Student: The target is a tail assembly chaperone E/41/14-like protein from Rhizobiaceae, possibly just one domain of it: MTTIKLSTPVEHSGVTYSEISFDDPTVGDLAAADLVKGETHQMLAVLSSMSGVPIPALKKIKAKEFAKFSKAIDLGNEPEPTTGE

The starting binder is this nanobody: QVQLQESGGGLVEAGGSLRLSCLGSGLTSSTLYLGWFRQAPGKEREFVASIKRSSDTTNYADSVKGRFTISRDNAKNTVYLQMSSLKPEDTAVYYCAGGNLFDIDVWGQGTQVTVSS

Where does it sit?

Tutor: With both chains numbered sequentially, the nanobody's framework lies against the target's strand residues Val15, Thr16 and Glu19. CDR2 reaches the target's Ser21, Asp23 and Asp29, while CDR3 meets its helical Leu35, Ser48, Ser49 and Ile55. Every structure and outcome here is computed rather than measured.

Student: What does Y33W do in CDR1?

Tutor: It is predicted to strengthen binding and is carried forward. The binder's Tyr33 rests against the target's Gly52, and so does Trp33. Glycine leaves its backbone exposed, and the broader ring plausibly covers it better.

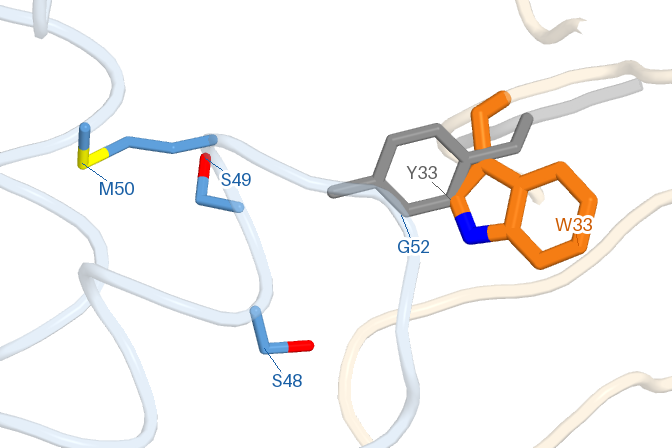
Y33W near the target's Ser48, Ser49, Met50 and Gly52, with the old side chain gray, the new one orange and target residues blue. In every panel, a dashed line is a polar contact in that particular model; the discussion ignores those that don't recur across predictions.

Student: And S54L in CDR2?

Tutor: It ranks about the same, so Ser54 stays. Neither serine nor leucine makes lasting contact with the target, which may leave the added hydrophobic surface nothing to bury against.

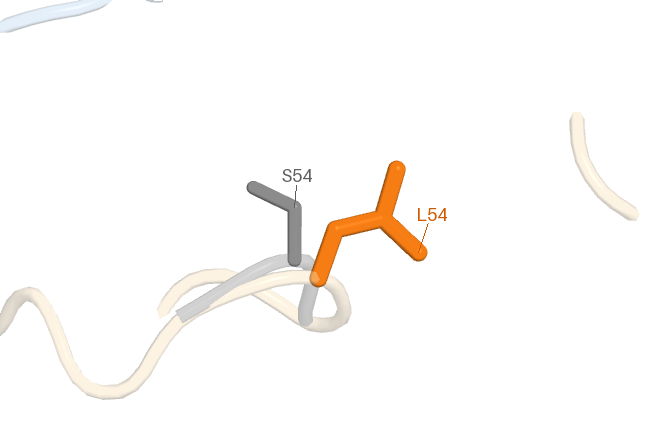
S54L, with no target residue close enough to draw.

Student: What about L101I with I104V, both in CDR3?

Tutor: The pair ranks worse and is dropped. Ile101 retains leucine's contacts and adds packing on the target's Ala45 and Ile55, but Val104 loses isoleucine's faint contact with the target's Val15, Tyr17 and Pro54. The nanobody shifts, breaking framework hydrogen bonds to the target's Thr16 and Glu19. Either mutation could be responsible.

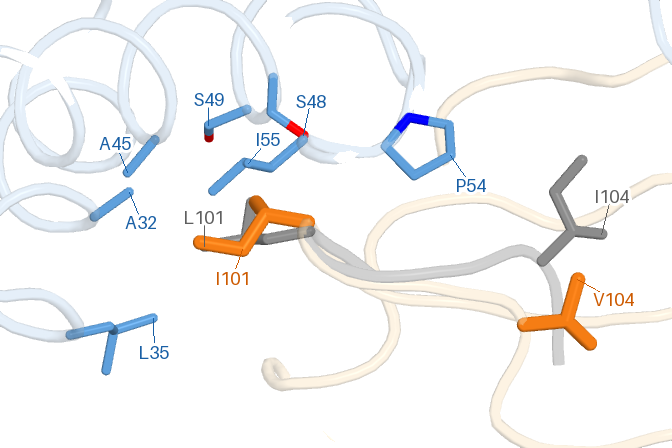
L101I and I104V, with the target's Leu35, Ala45, Ser48, Ser49, Pro54 and Ile55.

Student: How does W33N compare with the tryptophan?

Tutor: Predicted binding is weaker, so Trp33 remains. The small, polar asparagine only grazes the target's Gly52. Together with the tyrosine result, this suggests that broader coverage helps here.

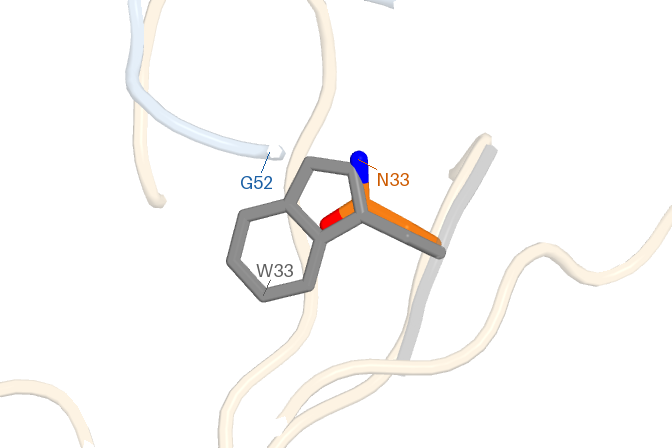
W33N beside the target's Gly52.

Student: The next step combines N59F in CDR2 with I104V.

Tutor: It ranks far worse, with no reliable placement on the target. The binder's Asn59 had hydrogen-bonded to the backbone of the target's Ser21 and Ser51, which a phenyl ring cannot do. That may matter, but the shortened residue 104 could also contribute.

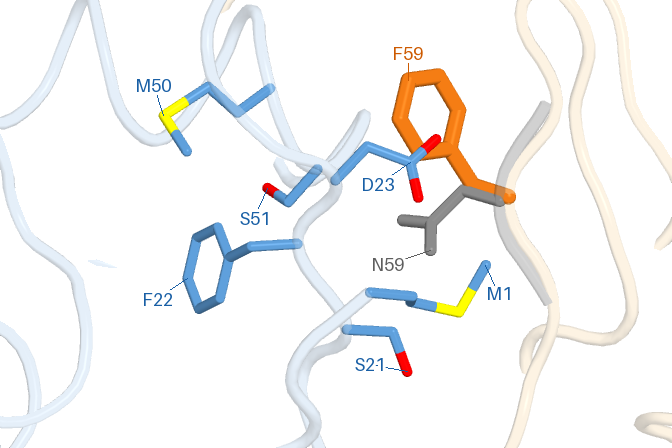
N59F laid onto the earlier design's pose, near the target's Ser21, Phe22, Asp23 and Ser51.

Student: What happens with D103W in CDR3?

Tutor: It is predicted to be very damaging, and the binding position becomes uncertain. The binder's Asp103 accepts hydrogen bonds from the target's His12 and Ser13. Tryptophan cannot replace that carboxylate and may also be too bulky.

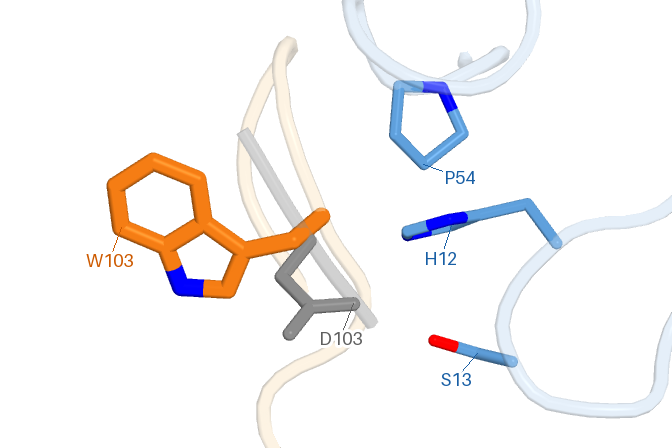
D103W laid onto the earlier design's pose, near the target's His12, Ser13 and Pro54.

Student: And T31I in CDR1 together with L101V?

Tutor: The modelled interface improves, and both join Trp33 in the best design so far. Binder residue 31 has no stable target contact before or after. Val101 keeps the backbone hydrogen bonds to the target's Ser48 and Ile55 and still packs on Ser48 and Ser49, trading Leu35 for Ile55. A compact side chain may fit well between these helices, though neither mutation can be credited alone.

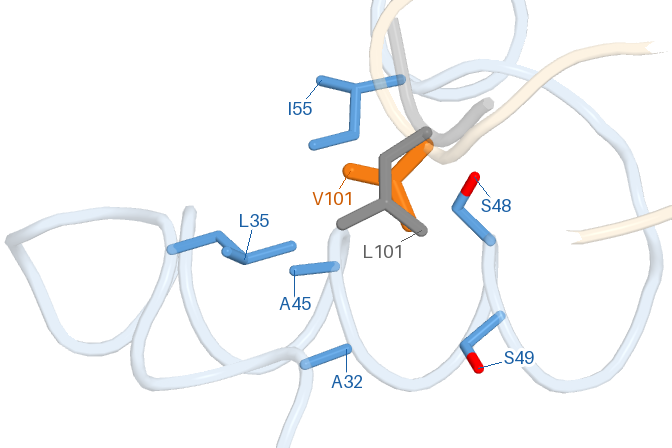
L101V among the target's Leu35, Ala45, Ser48, Ser49 and Ile55.

Student: What does N59L do by itself?

Tutor: It is predicted to weaken binding and is discarded. In the best design so far, the binder's Asn59 touches the target's Met1 and hydrogen-bonds to the backbone of Phe22 and Met50. Leucine is similar in size but cannot make those bonds. The nanobody moves, leaving Leu59 against the target's Tyr17, so the amide probably helps hold it in place.

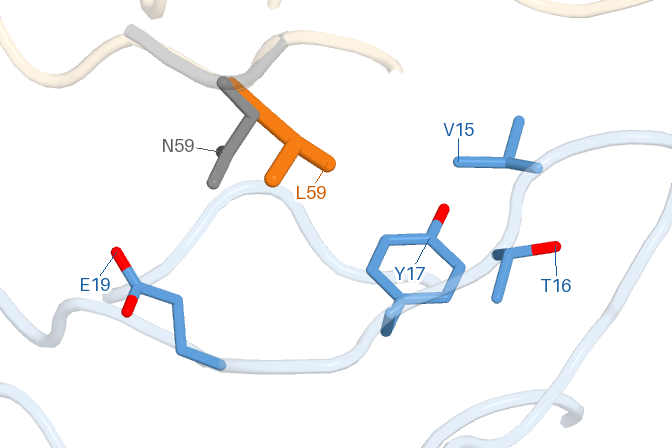
N59L with the old binder laid onto the new pose, near the target's Val15, Thr16, Tyr17 and Glu19.

Student: How about N100E in CDR3?

Tutor: It ranks far worse, and no dependable complex emerges. The binder's Asn100 only brushes the target's Ser48 and Pro54, so lost contacts explain little. A longer, charged side chain might disturb the loop.

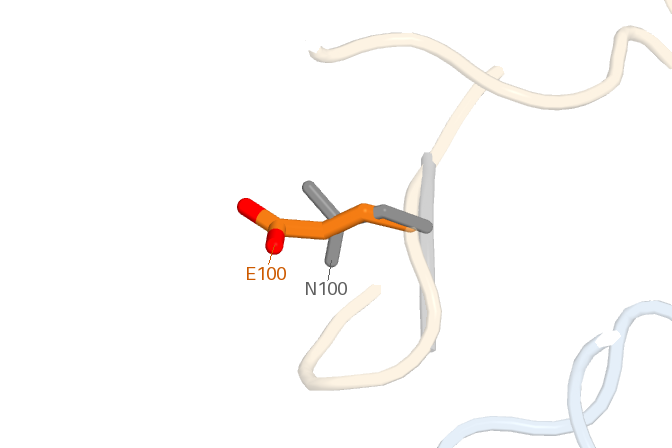
N100E, with no target residue close enough to draw.

Student: What of N59A paired with F102L in CDR3?

Tutor: The modelled interface deteriorates sharply. Ala59 gives up the hydrogen bonds to the target's backbone. The binder's Phe102 had packed against the target's Val36, whereas Leu102 just skims it and its neighbors. Both contacts thin out together, so the blame cannot be divided.

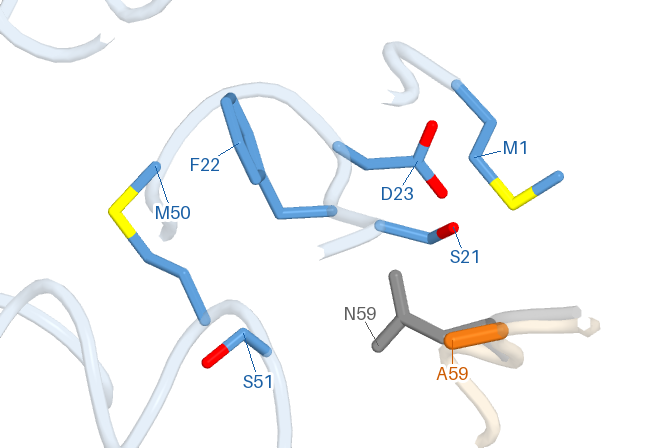
N59A near the target's Met1, Ser21, Phe22, Met50 and Ser51.

Student: And N59D with V101A?

Tutor: Predicted binding is far weaker, without a trustworthy pose. Aspartate cannot donate hydrogen bonds as Asn59 does, and would bring negative charge near the target's Asp23. Alanine offers less than Val101 to pack against the target's Ser48, Ser49 and Ile55. Either could be costly.

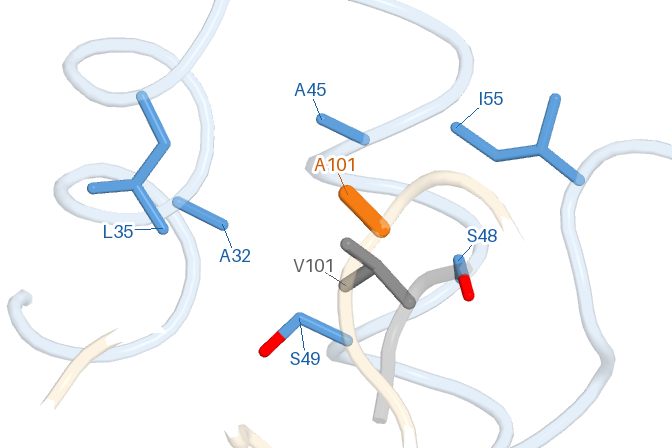
V101A among the target's Leu35, Ala45, Ser48, Ser49 and Ile55.

Student: Next is K52R in CDR2.

Tutor: It is predicted to be tolerated, with no clear gain, so Lys52 stays. Both side chains form a salt bridge with the target's Asp29, bond to the Ser49 backbone and lie against Met50. Arginine adds a bond to the Met50 backbone, but either long, positive residue seems to serve.

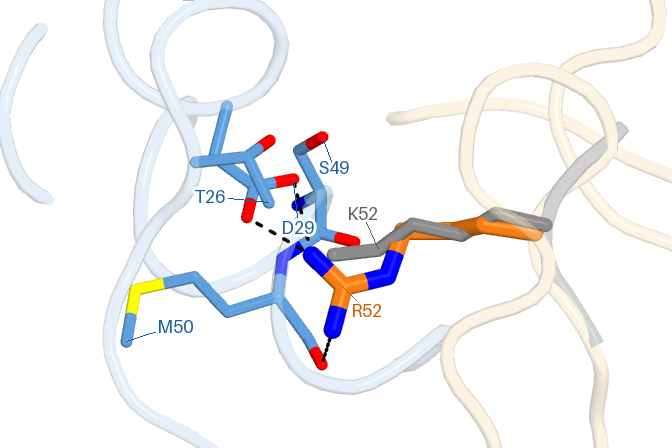
K52R with the target's Thr26, Asp29, Ser49 and Met50.

Student: What does F102D do?

Tutor: It is predicted to weaken binding greatly, leaving no convincing placement. The binder's Phe102 sits on the target's Val36, near Leu35 and Ile55. A carboxylate there would probably lose that hydrophobic packing and pay a price for shedding water.

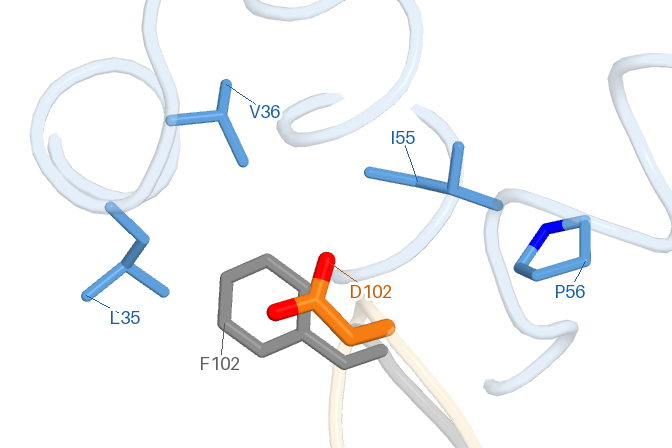
F102D near the target's Leu35, Val36, Ile55 and Pro56.

Student: And T58I in CDR2?

Tutor: This ranks better and enters the best design so far. Thr58 hardly reaches the target's Met1 and Asp23, and Ile58 only grazes Asp23. Elsewhere, the binder's Lys52 gains a hydrogen bond and packing with the target's Ser49, while its Lys65 leaves the target's Met1. The benefit may be indirect, through how CDR2 sits.

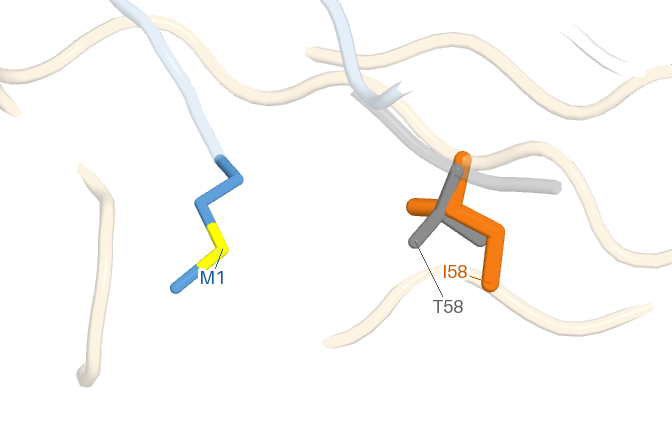
T58I near the target's Met1.

Student: What about S54L with N59R?

Tutor: Predicted binding is weaker, and neither is kept. Leu54 again finds no lasting partner. Arg59 retains the bond to the target's Met50 backbone, adding one to Ser21 and a salt bridge with Asp23, but the binder's Lys52 loses its newly gained Ser49 contacts. Since S54L alone was neutral on an earlier design, arginine is the likelier cause, despite its extra interactions.

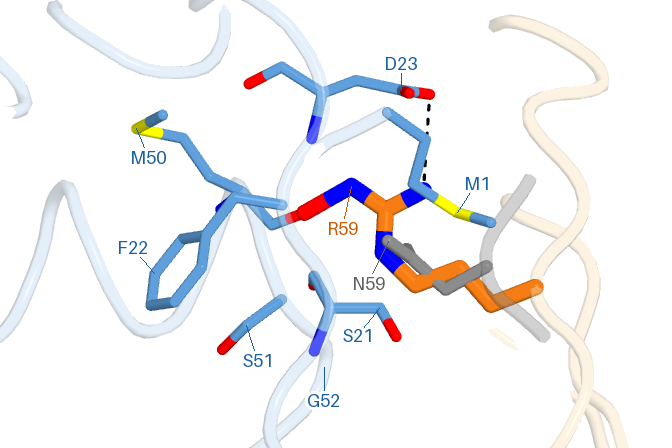
N59R among the target's Ser21, Asp23, Met50 and Ser51.

Student: How does L32E in CDR1 fare?

Tutor: It is predicted to be advantageous and is carried forward. Neither leucine nor glutamate holds a contact with the target. The binder's Phe102 does gain packing against the target's Leu35, so the loops may settle differently, but the contacts give no direct explanation.

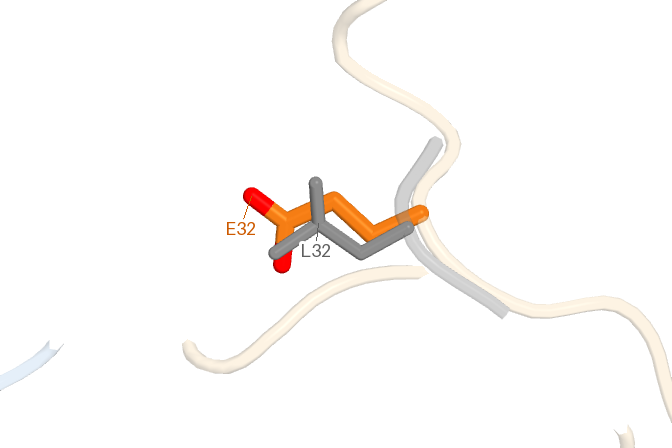
L32E, with no target residue close enough to draw.

Student: And N59Q?

Tutor: The ranking is essentially unchanged, so Asn59 stays. Glutamine keeps the hydrogen bond to the target's Met50 backbone, loses the one to Ser51, and packs against Ser21, Phe22 and Ser51. It is the only tolerated replacement among those tried here, suggesting a preference for a neutral amide.

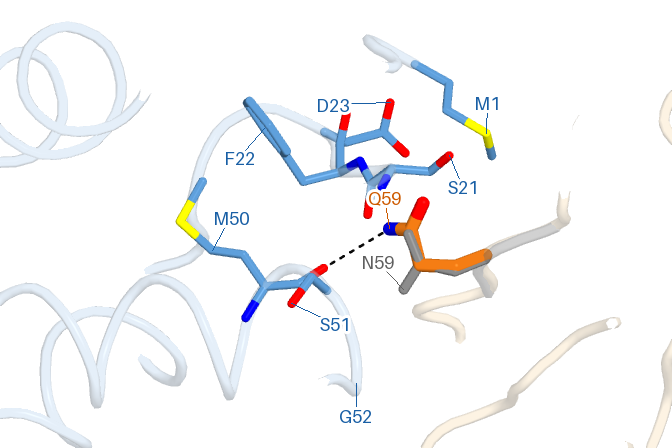
N59Q among the target's Ser21, Phe22, Met50 and Ser51.

Student: What happens with V101Y and F102L together?

Tutor: They rank far worse, and the nanobody has no reliable position. Tyrosine may be too large where Val101 nestles against the target's Ser48, Ser49 and Ile55, while leucine removes the ring resting on the target's Leu35 and Val36. The two effects cannot be separated.

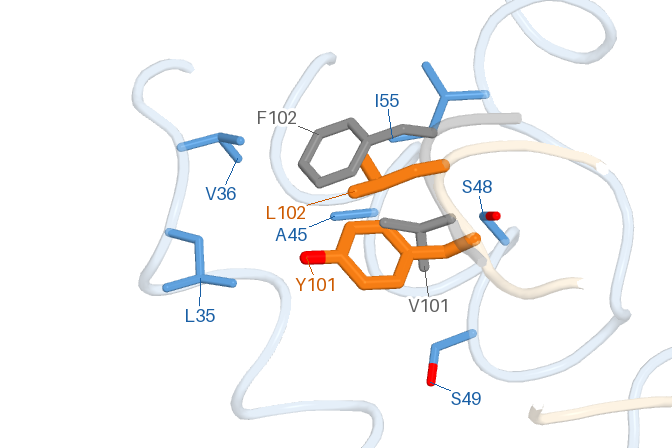
V101Y and F102L, with the target's Leu35, Val36, Ser48, Ser49 and Ile55.

Student: Which design is best overall?

Tutor: The one carrying T31I, L32E, Y33W, T58I and L101V. It ranks far better than the start, and its interface is predicted with confidence: QVQLQESGGGLVEAGGSLRLSCLGSGLTSSIEWLGWFRQAPGKEREFVASIKRSSDTINYADSVKGRFTISRDNAKNTVYLQMSSLKPEDTAVYYCAGGNVFDIDVWGQGTQVTVSS

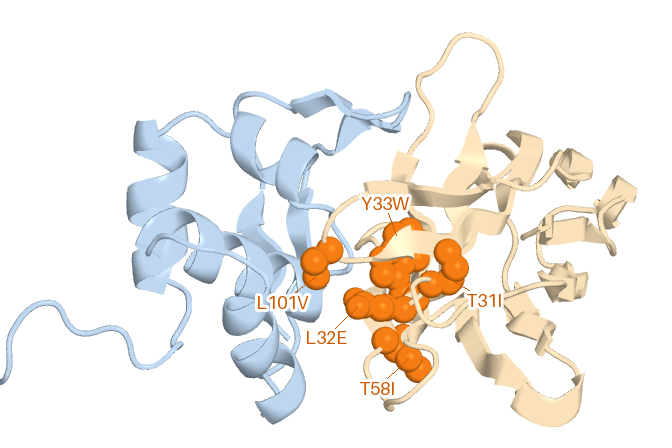
The final complex, with the target pale blue, the binder pale orange and side chains that differ from the start as orange spheres.

Student: So what does this target want from a binder?

Tutor: In CDR3, the predictions favor a modest aliphatic residue at 101, its backbone bonded to the target's Ser48 and Ile55. They favor phenylalanine at 102 against the target's Leu35 and Val36, and aspartate at 103 facing its His12. In CDR2, they favor a positive side chain at 52 for the target's Asp29 and a neutral amide at 59 for the backbone around Met50.

The framework contributes too, though no mutation tests it. The binder's Phe37, Arg45 and Trp107 pack on the target's Val15, its Glu44 and Arg45 bond to Thr16, and its Asp62 pairs with the target's Lys5. Tryptophan at binder position 33, isoleucine at 58 and glutamate at 32 are also favored, although none makes a firm contact in the final model.

The predictions argue against glutamate at 100, aspartate at 102, tryptophan at 103, asparagine at 33 and leucine at 59. Arginine at 59 also looks unhelpful, so additional contacts alone are no reason to expect stronger binding.